The target was an inositol-1-monophosphatase from Bacillales, possibly a single domain of the protein. The site lay across helices near its N terminus and an intervening loop, where nonpolar side chains mixed with polar and charged ones.

Target sequence: MRNPEIKEWGMLAKQCALGAGKLIEEMLAHPLEVMYKSSASDLVTSVDRAVEQLVIDKIMKAYPDHGILGEEGLIACKPDEFDTVWMVDPIDGTTNFVHQQQNYCISIAVYHKGVCEVGVVYDPTREEMFYAERGGGAFLNDEPLQVKRNKEMKEALLSTSLFWNRRAMKSGLSEKMQHLAHRSRGIRVYGVAALELAYVAAGRLDAYISLNLNPWDYGAGRLLVEEAGCMISALDGTDLPFAERSSILAANPNLYNFLLEFLMERPL

Starting nanobody (VHH): EVQLQASGGGLVQAGGSLRLSCAASRSLSSFVIMGWYRQAPGKQRELVASIIFDGLIKYPDSVKGRFAISRDNAENTVYLQMNSLKPEDTAVYYCNTLDYNVQHFWGQGTQVTVSS

Here is the predicted structure of the unmutated complex.
């Protein structure tokens, strides 16, 4: 039997994401000539903090005994001290936000007793709300997501930025990414981890590979991937941790075992 | 509900100064953006100055170097110091705030008239 509070947490998470999107829009709509003259990066920091504060205020009003682990760290949280913890990335893809004012997202996950129960990834520019409840499926704007079975590697679109990553180059992983690019239909690099995970869940990407993501980067996306019928783990196949950094392999179920075995091979 | 009480307008000669005040009925910490706008007859309302919760301040080029926005958190008041006033600064001036629930609040206008 599902915990009835999961639906209430999900509704609040969506409201937070929608409110965050509106706040971002209002702050960006402030006359641009005034804002650009100071520093675009100062504005990004202000928007990140304002969005995290909006989310904190809404959560704490409804659930004063929940923990909140956010990228900006506006409220202290030791996740092990709480039964329910919200993982919040107010703006994933801040480089894109600064340079393009699109291709970024809000990411909110709700964990209860170490289990991710709710995930929201919201792209305010496209008005695309990716939503999942554990055991309830994954959705884009209330339309069910279900990935197509039986993708072959030669037809797959993969996402990874590990070609240039220092750790990937040192370990030989960047060379493995070159081999995967050759064996697939291509590589896409969006620079927005939560959105890339949502795109795997939506079938817009067939795999996502990353080395070092914070819990607020992958929390919501991991649930979307799982509930859409895809596979996700660390690069060594182990389960994703609670509230710790992790590597990520997310993939269409037909590709997951091949990618996992390939990535675990000794360097070329 | 938030009330914003703007004051300090008046008649002044070109080159003169005025200081506008906007007293809020709520702590300034509850606002994301606080700002001043103006509207001359037949013109669109335009931003004159803004201050974001973390202290970032913005001015359009038309007033930069002449106007200064500031705040006093203890008095819940936002100020606009206007120096080197020009006849084209003649307008009704409004204070505005945006809160964390994405609600805008507007004060009553205060007339500023700059005579040549």
């Amino acid at each position: 039997m599902r915990n009835p509070e999961i639906k209430e947490w999900g509704m609040l998470a969506k409201q937070c994401a929608l409110g965050a999107g509106k706040l971002i829009e209002e702050m960006l709509a402030h006359p641009l000539e005034v804002m650009y003259k100071s520093s675009a990066s100062d504005l990004v920091t202000s928007v990140d903090r304002a969005v995290e504060q909006l989310v904190i205020d809404k959560i704490m009003k409804a659930y004063p005994d929940h923990g909140i682990l956010g990228e900006e760290g506006l409220i202290a949280c030791k996740p092990d001290e709480f039964d329910t913890v919200w993982m919040v990335d107010p703006i994933d893809g801040t480089t894109n936000f600064v340079h393009q004012q699109q291709n970024y997202c809000i990411s909110i996950a709700v964990y209860h007793k170490g289990v991710c129960e709710v995930g929201v990834v919201y792209d305010p520019t496209r008005e695309e709300m990716f939503y999942a409840e554990r055991g309830g499926g994954a959705f884009l704007n209330d339309e069910p997501l279900q990935v197509k079975r039986n993708k072959e590697m030669k037809e797959a679109l993969l996402s990874t930025s590990l070609f240039w990553n220092r750790r990937a180059m040192k370990s030989g992983l960047s060379e493995k990414m070159q081999h995967l690019a050759h064996r697939s239909r291509g590589i896409r690099v969006y620079g927005v981890a939560a959105l890339e995970l949502a795109y795997v869940a939506a079938g817009r990407l067939d795999a996502y590979i990353s080395l070092n993501l914070n819990p607020w980067d992958y929390g919501a996306g991991r649930l979307l991937v799982e509930e859409a019928g895809c596979m996700i783990s660390a690069l060594d196949g182990t389960d994703l941790p609670f509230a710790e950094r992790s590597s990520i392999l997310a993939a269409n179920p037909n590709l997951y075992n091949f990618l996992l075995e390939f990535l675990m091979e000794r360097p070329l | 509900e938030v009330q914003l009480q703007a004051s300090g307008g008046g008649l002044v000669q070109a080159g003169g100064s005025l200081r506008l005040s906007c007293a809020a009925s709520r702590s300034l910490s509850s606002f994301v953006i606080m700002g001043w706008y103006r509207q001359a007859p037949g013109k669109q309302r335009e931003l004159v100055a803004s201050i974001i919760f973390d202290g970032l301040i913005k001015y359009p080029d038309s007033v930069k170097g002449r106007f200064a926005i500031s705040r006093d958190n203890a008095e819940n008041t936002v100020y606009l110091q206007m120096n080197s006033l020009k006849p084209e600064d003649t307008a009704v001036y409004y204070c505005n705030t945006l809160d964390y629930n994405v609600q805008h609040f507007w004060g009553q206008g205060t007339q500023v008239t700059v005579s040549s």

All structures here were modeled, and every outcome was a prediction drawn from them rather than a measurement. Numbering runs sequentially along each chain, not by an antibody scheme. Each candidate was compared with its parent, the best design up to that point.

At the start, the binder's CDR1 rested on the target's Leu23, Met27 and His30. CDR2 reached from the loop at Val34 and Met35 to the helix bearing Ser46, Arg49 and Ala50, while CDR3 lay between Glu26 and Gln53.

The first candidate was F53G, in CDR2, where the binder's phenylalanine had lain against the target's Ser46, Arg49 and Ala50. Predicted affinity fell. Glycine only grazed Ser46, and the binder's Asp54 gave up its hydrogen bond to that serine while gaining a salt bridge to Arg49. This and some new packing nearby apparently could not replace the ring's coverage of the helix.

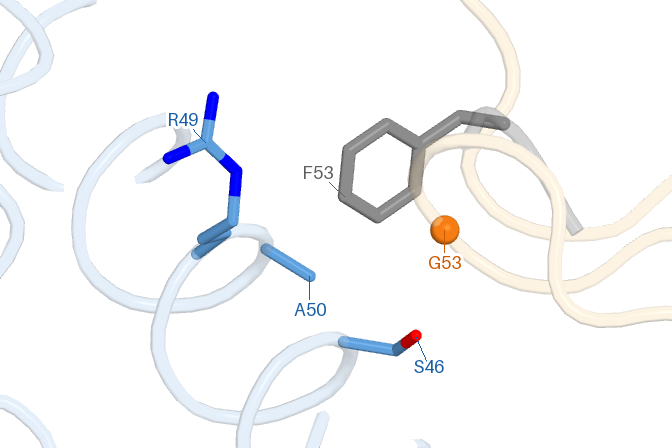
F53G beside the target's Ser46, Arg49 and Ala50, with the old side chain in gray, the new residue in orange and target residues in blue. Each close-up shows one of several predicted models, with close polar atoms joined by dashes; the text goes by what most predictions agree on, which may be fewer bonds.

N101Y replaced a CDR3 asparagine that had just brushed the target's Lys58. The score was essentially unchanged. Tyrosine settled against the target's Leu54 and Lys58, but added contact at this probably peripheral spot brought no predicted benefit.

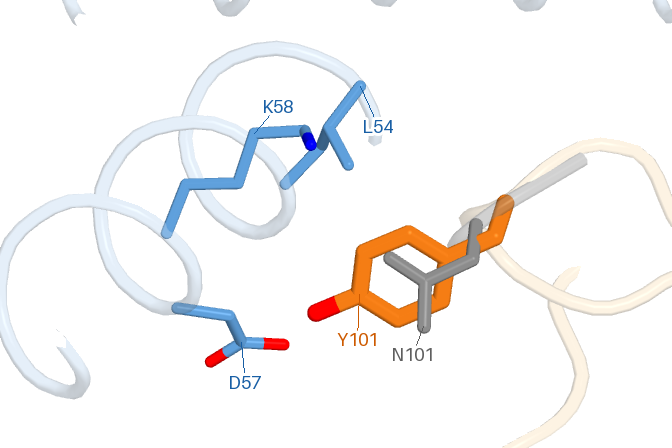
N101Y with the target's Leu54, Asp57 and Lys58.

Next door, Y100N removed a ring that had rested on the target's Ala50 and Gln53. By the model, this candidate was far less likely to bind. It could not be placed reliably on the target, so its contacts were unknown. A short polar amide probably could not supply the broad surface that tyrosine laid over the helix.

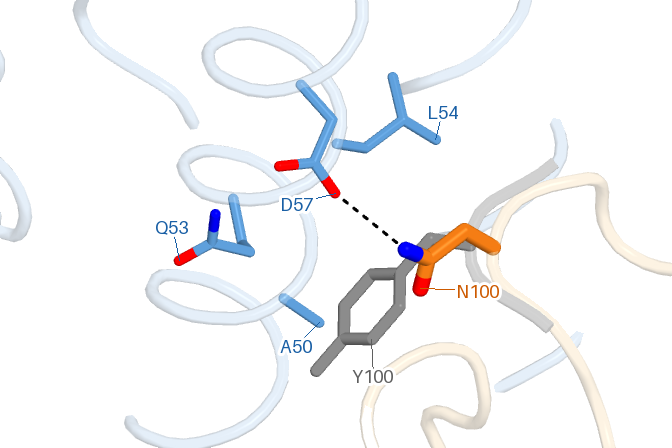
Y100N with the target's Ala50, Gln53, Leu54 and Asp57.

F53L put a branched aliphatic side chain where phenylalanine had covered the target's Ser46, Arg49 and Ala50. It was inferior by the score. Leucine still met Ser46 and Ala50 but missed Arg49, and the binder's Asp54 again lost its hydrogen bond. Hydrophobicity alone seemed insufficient without the ring's reach and flat face.

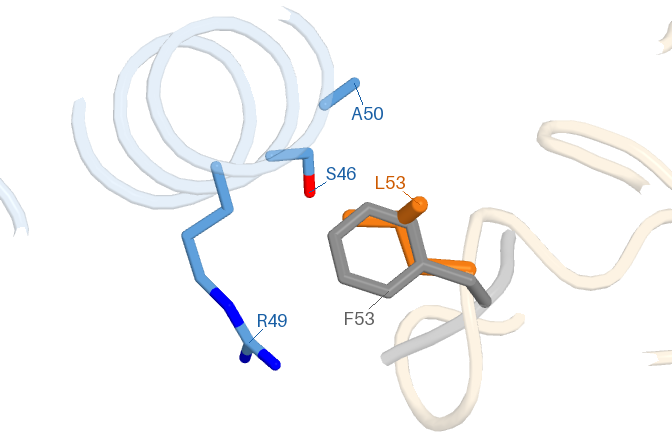
F53L with the target's Ser46, Arg49 and Ala50.

K58E reversed the charge of a CDR2 lysine that had leaned on the target's Val34 and Met35. Predicted affinity held level. Glutamate kept the Val34 contact and exchanged Met35 for a hydrogen bond to Ser38, suggesting that the sign of the charge mattered little here.

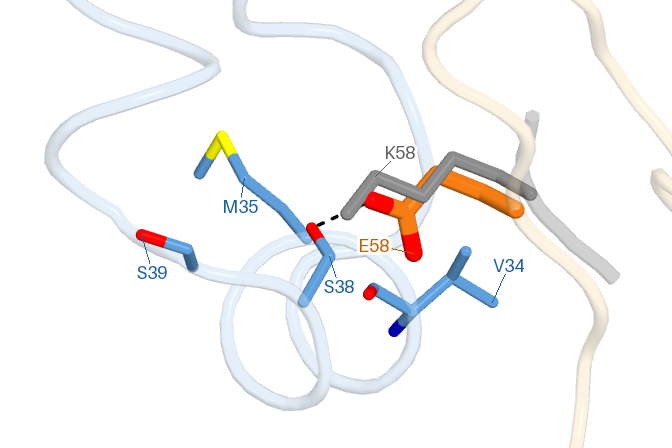
K58E with the target's Val34, Met35, Ser38 and Ser39.

In L56R, arginine replaced a CDR2 leucine that had sat against the target's Asp42. The model found it about as likely to bind as the parent. Arginine formed hydrogen bonds to the Asp42 backbone and to Ser46, which may only have repaid the cost of taking a flexible, charged group out of water.

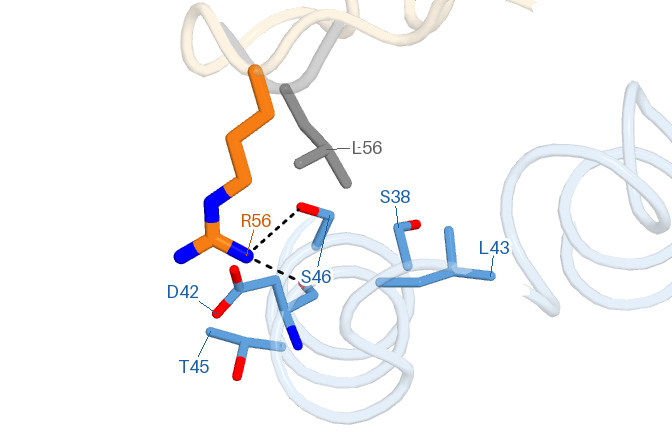
L56R with the target's Ser38, Asp42, Leu43, Thr45 and Ser46.

F53R brought a long, positive side chain to the place where phenylalanine had met the target's Ser46, Arg49 and Ala50. Predicted affinity fell sharply. No dependable complex emerged. Losing the ring while setting a like charge beside Arg49 was a plausible explanation.

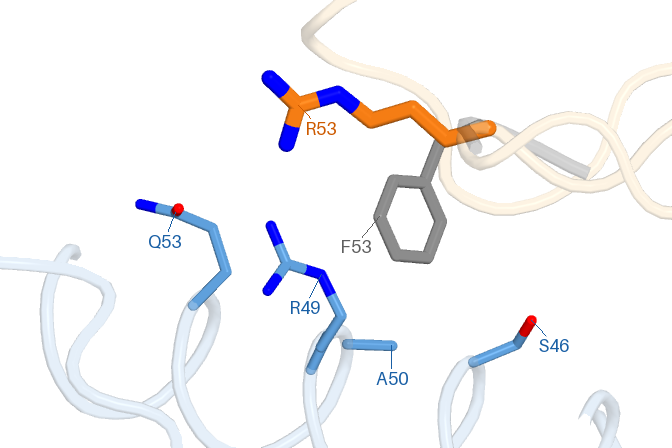
F53R with the target's Ser46, Arg49, Ala50 and Gln53.

I52F enlarged a CDR2 residue that had touched the target's Met27 and Met35. This candidate was superior by the score and became the parent. Phenylalanine kept Met27 and reached Leu43 instead of Met35, while the binder's His104 gained packing against Glu26. The ring probably filled the nonpolar space between the helices more fully.

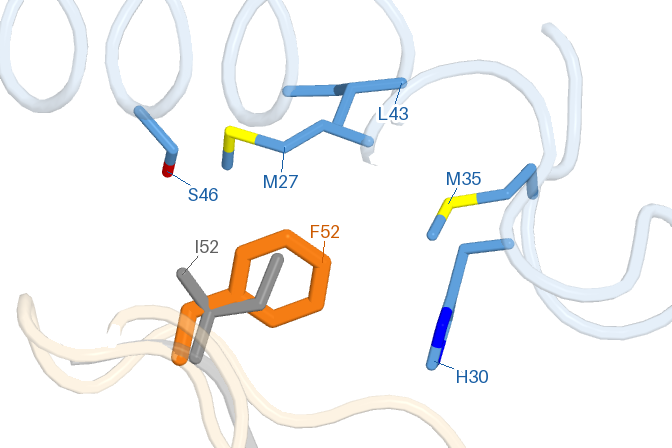
I52F with the target's Met27, His30, Met35, Leu43 and Ser46.

V102I lengthened a CDR3 valine in contact with the target's Lys22 and Leu23. There was no appreciable shift in predicted affinity. Isoleucine kept both partners and added the target's Leu54. Elsewhere, the binder's Tyr59 met Met35 and its Asp61 came near the like-charged Glu33, so small gains and costs may have canceled.

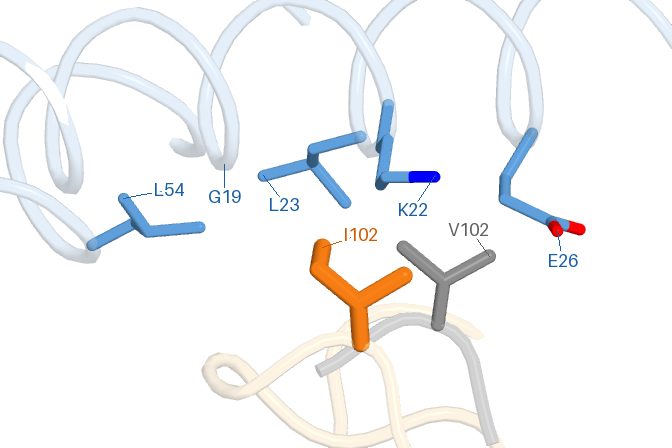
V102I with the target's Gly19, Lys22, Leu23, Glu26 and Leu54.

F53E introduced a negative charge in place of the ring over the target's Ser46, Arg49 and Ala50. The model rated it less likely to bind. Despite the neighboring Arg49, glutamate made no lasting contact with the target. As with the earlier replacements, the missing aromatic surface was the likely cause.

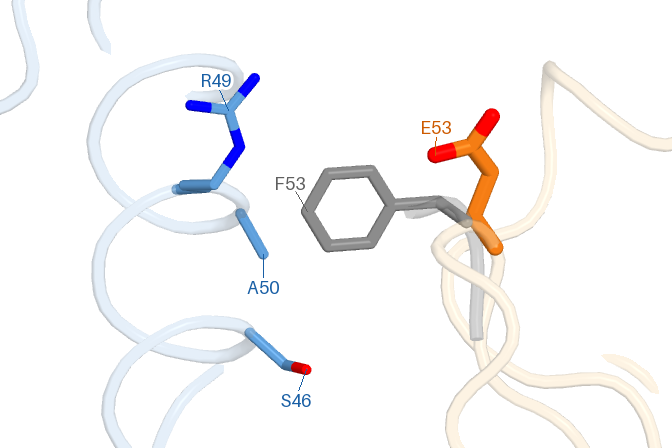
F53E with the target's Ser46, Arg49 and Ala50.

K58R kept the positive charge of the binder lysine that had rested on the target's Val34 and Met35. Predicted affinity rose, and the change was carried forward alongside I52F. Arginine lay against His30 and hydrogen-bonded to the backbone of His30 and Pro31. Its flat guanidinium group may have suited that loop, even though the binder's Asp61 now sat near the target's Glu33.

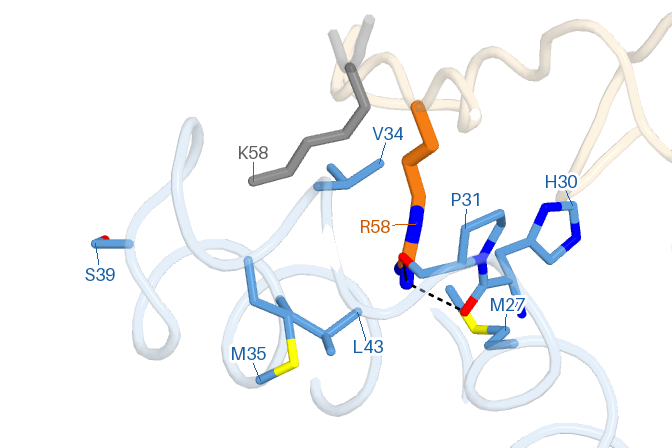
K58R with the target's Met27, His30, Pro31, Val34, Met35, Ser39 and Leu43.

F52M swapped out the phenylalanine that, in this parent, touched the target's Met27, His30, Leu43 and Ser46. By the score, the result was inferior. Methionine retained only Met27 and Leu43, and His30 also lost its packing with the binder's Ile33 and its hydrogen bond with Ser50. A rigid ring seemed to support this cluster better than a flexible chain.

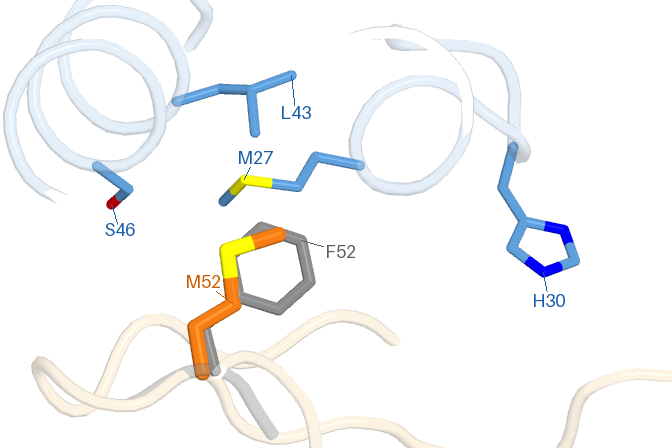
F52M with the target's Met27, His30, Leu43 and Ser46.

L98W placed a bulky indole at a CDR3 position where leucine had met the target's Glu26. Predicted affinity dropped steeply. Tryptophan touched Leu23, Glu26 and Met27, but the binder's Ile33 came off Met27 and its Leu56 came off Leu43. The larger residue probably crowded the interface and displaced contacts that already fitted.

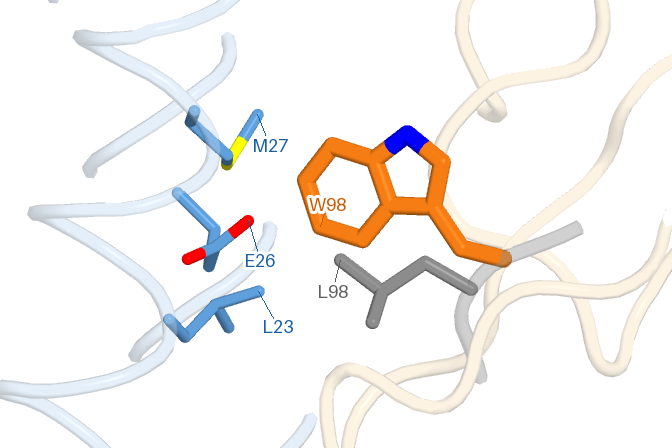
L98W with the target's Leu23, Glu26 and Met27.

R58L removed the binder arginine that had lain on the target's His30 and bonded to the backbone there and at Pro31. The candidate was level with its parent by the score. Leucine merely skimmed Ser39, the binder's Val32 and Phe52 lost Leu23 and Ser46 respectively, and its Val102 gained Glu26. These contacts did not explain the tie, which cast doubt on the importance of arginine's hydrogen bonds.

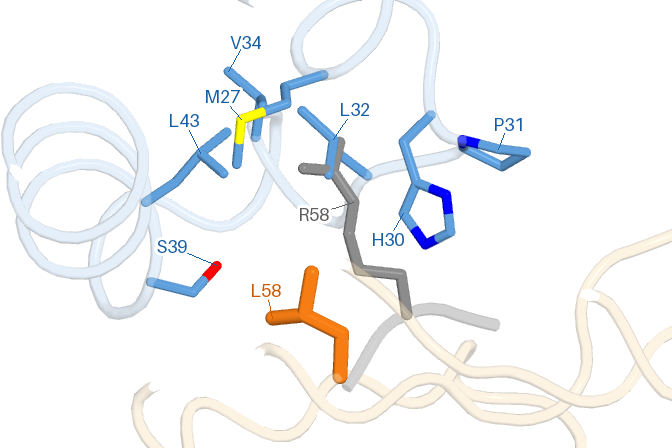
R58L with the target's Met27, His30, Pro31, Leu32, Val34, Ser39 and Leu43.

N101K added a charge where the binder's asparagine had lightly touched the target's Lys58. By the model, binding was neither more nor less likely. The new lysine found no stable partner. The binder's Arg58 gained a hydrogen bond to the Met27 backbone, while Ile33 and Ser50 lost their hold on His30. Together with N101Y, this suggested that position 101 contributed little.

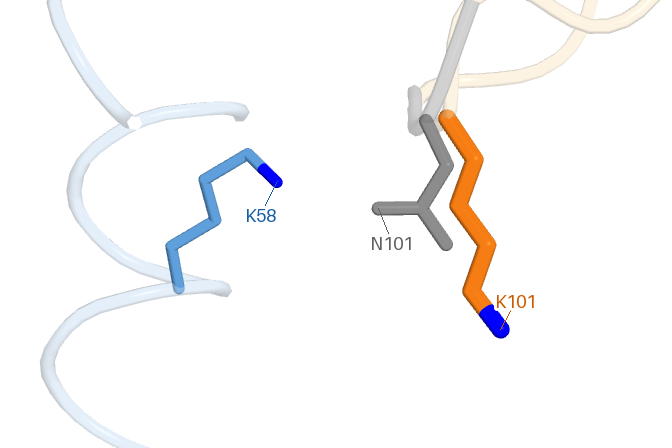
N101K with the target's Lys58.

D54F replaced the CDR2 aspartate that had nestled against the target's Ser46 and hydrogen-bonded to it. The candidate was far inferior by the score. The model gave no trustworthy placement. Phenylalanine could not make that hydrogen bond, and its bulk may have crowded the helix or distorted the CDR2 turn.

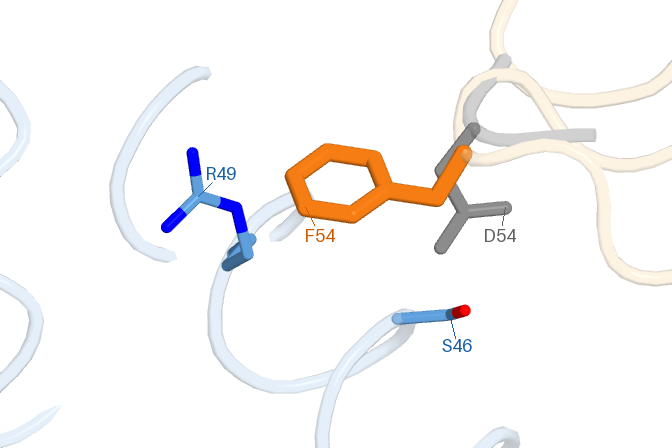
D54F with the target's Ser46 and Arg49.

R58F put an aromatic ring in place of the binder arginine engaged with the target's His30 and Pro31. The model judged it more likely to bind, and it became the parent. Phenylalanine lay against His30, Val34 and Met35, joining the partners that arginine and lysine had reached separately. The binder's Asp61 was also no longer close to Glu33. Broader packing on the loop probably helped, perhaps along with less charge repulsion.

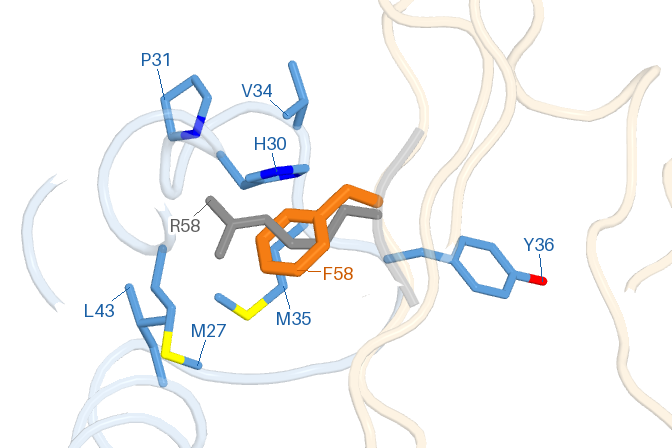
R58F with the target's Met27, His30, Pro31, Val34, Met35, Tyr36 and Leu43.

This candidate was the best overall. It differed from the start by I52F/K58F and was far superior by the score, with a confidently modeled interface.

Final sequence: EVQLQASGGGLVQAGGSLRLSCAASRSLSSFVIMGWYRQAPGKQRELVASIFFDGLIFYPDSVKGRFAISRDNAENTVYLQMNSLKPEDTAVYYCNTLDYNVQHFWGQGTQVTVSS

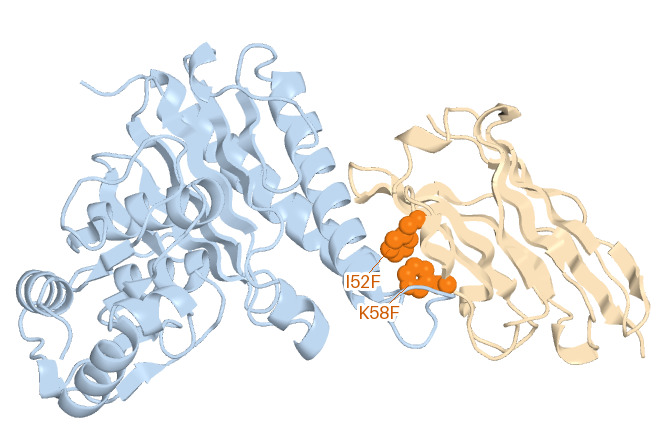
The whole final complex, with the target in pale blue, the binder in pale orange and the side chains that differ from the start as orange spheres.

In the final model, the binder's Ile57 and Tyr59 formed backbone-to-backbone hydrogen bonds with the target's Tyr36 and Val34, respectively. The target's His30 was surrounded by the binder's Ile33, Leu47, Ser50, Phe52 and Phe58, and its Glu26 was hydrogen-bonded to the binder's His104.

The predictions favored aromatic rings at four binder positions: Phe52 on the target's Met27 and His30, Phe53 over Ser46, Arg49 and Ala50, Phe58 along His30, Val34 and Met35, and Tyr100 on Ala50 and Gln53. They also favored keeping a small hydrogen-bonding residue, Asp54, against the target's Ser46, and a modest aliphatic one, Leu98, beside Glu26, although each was tested against only one alternative. Binder positions 56, 101 and 102 tolerated the changes tried but gained nothing from them. The changes to avoid were those that took a ring from position 52, 53 or 100, put a charge at 53, especially a positive one, or forced aromatic bulk into 54 or 98.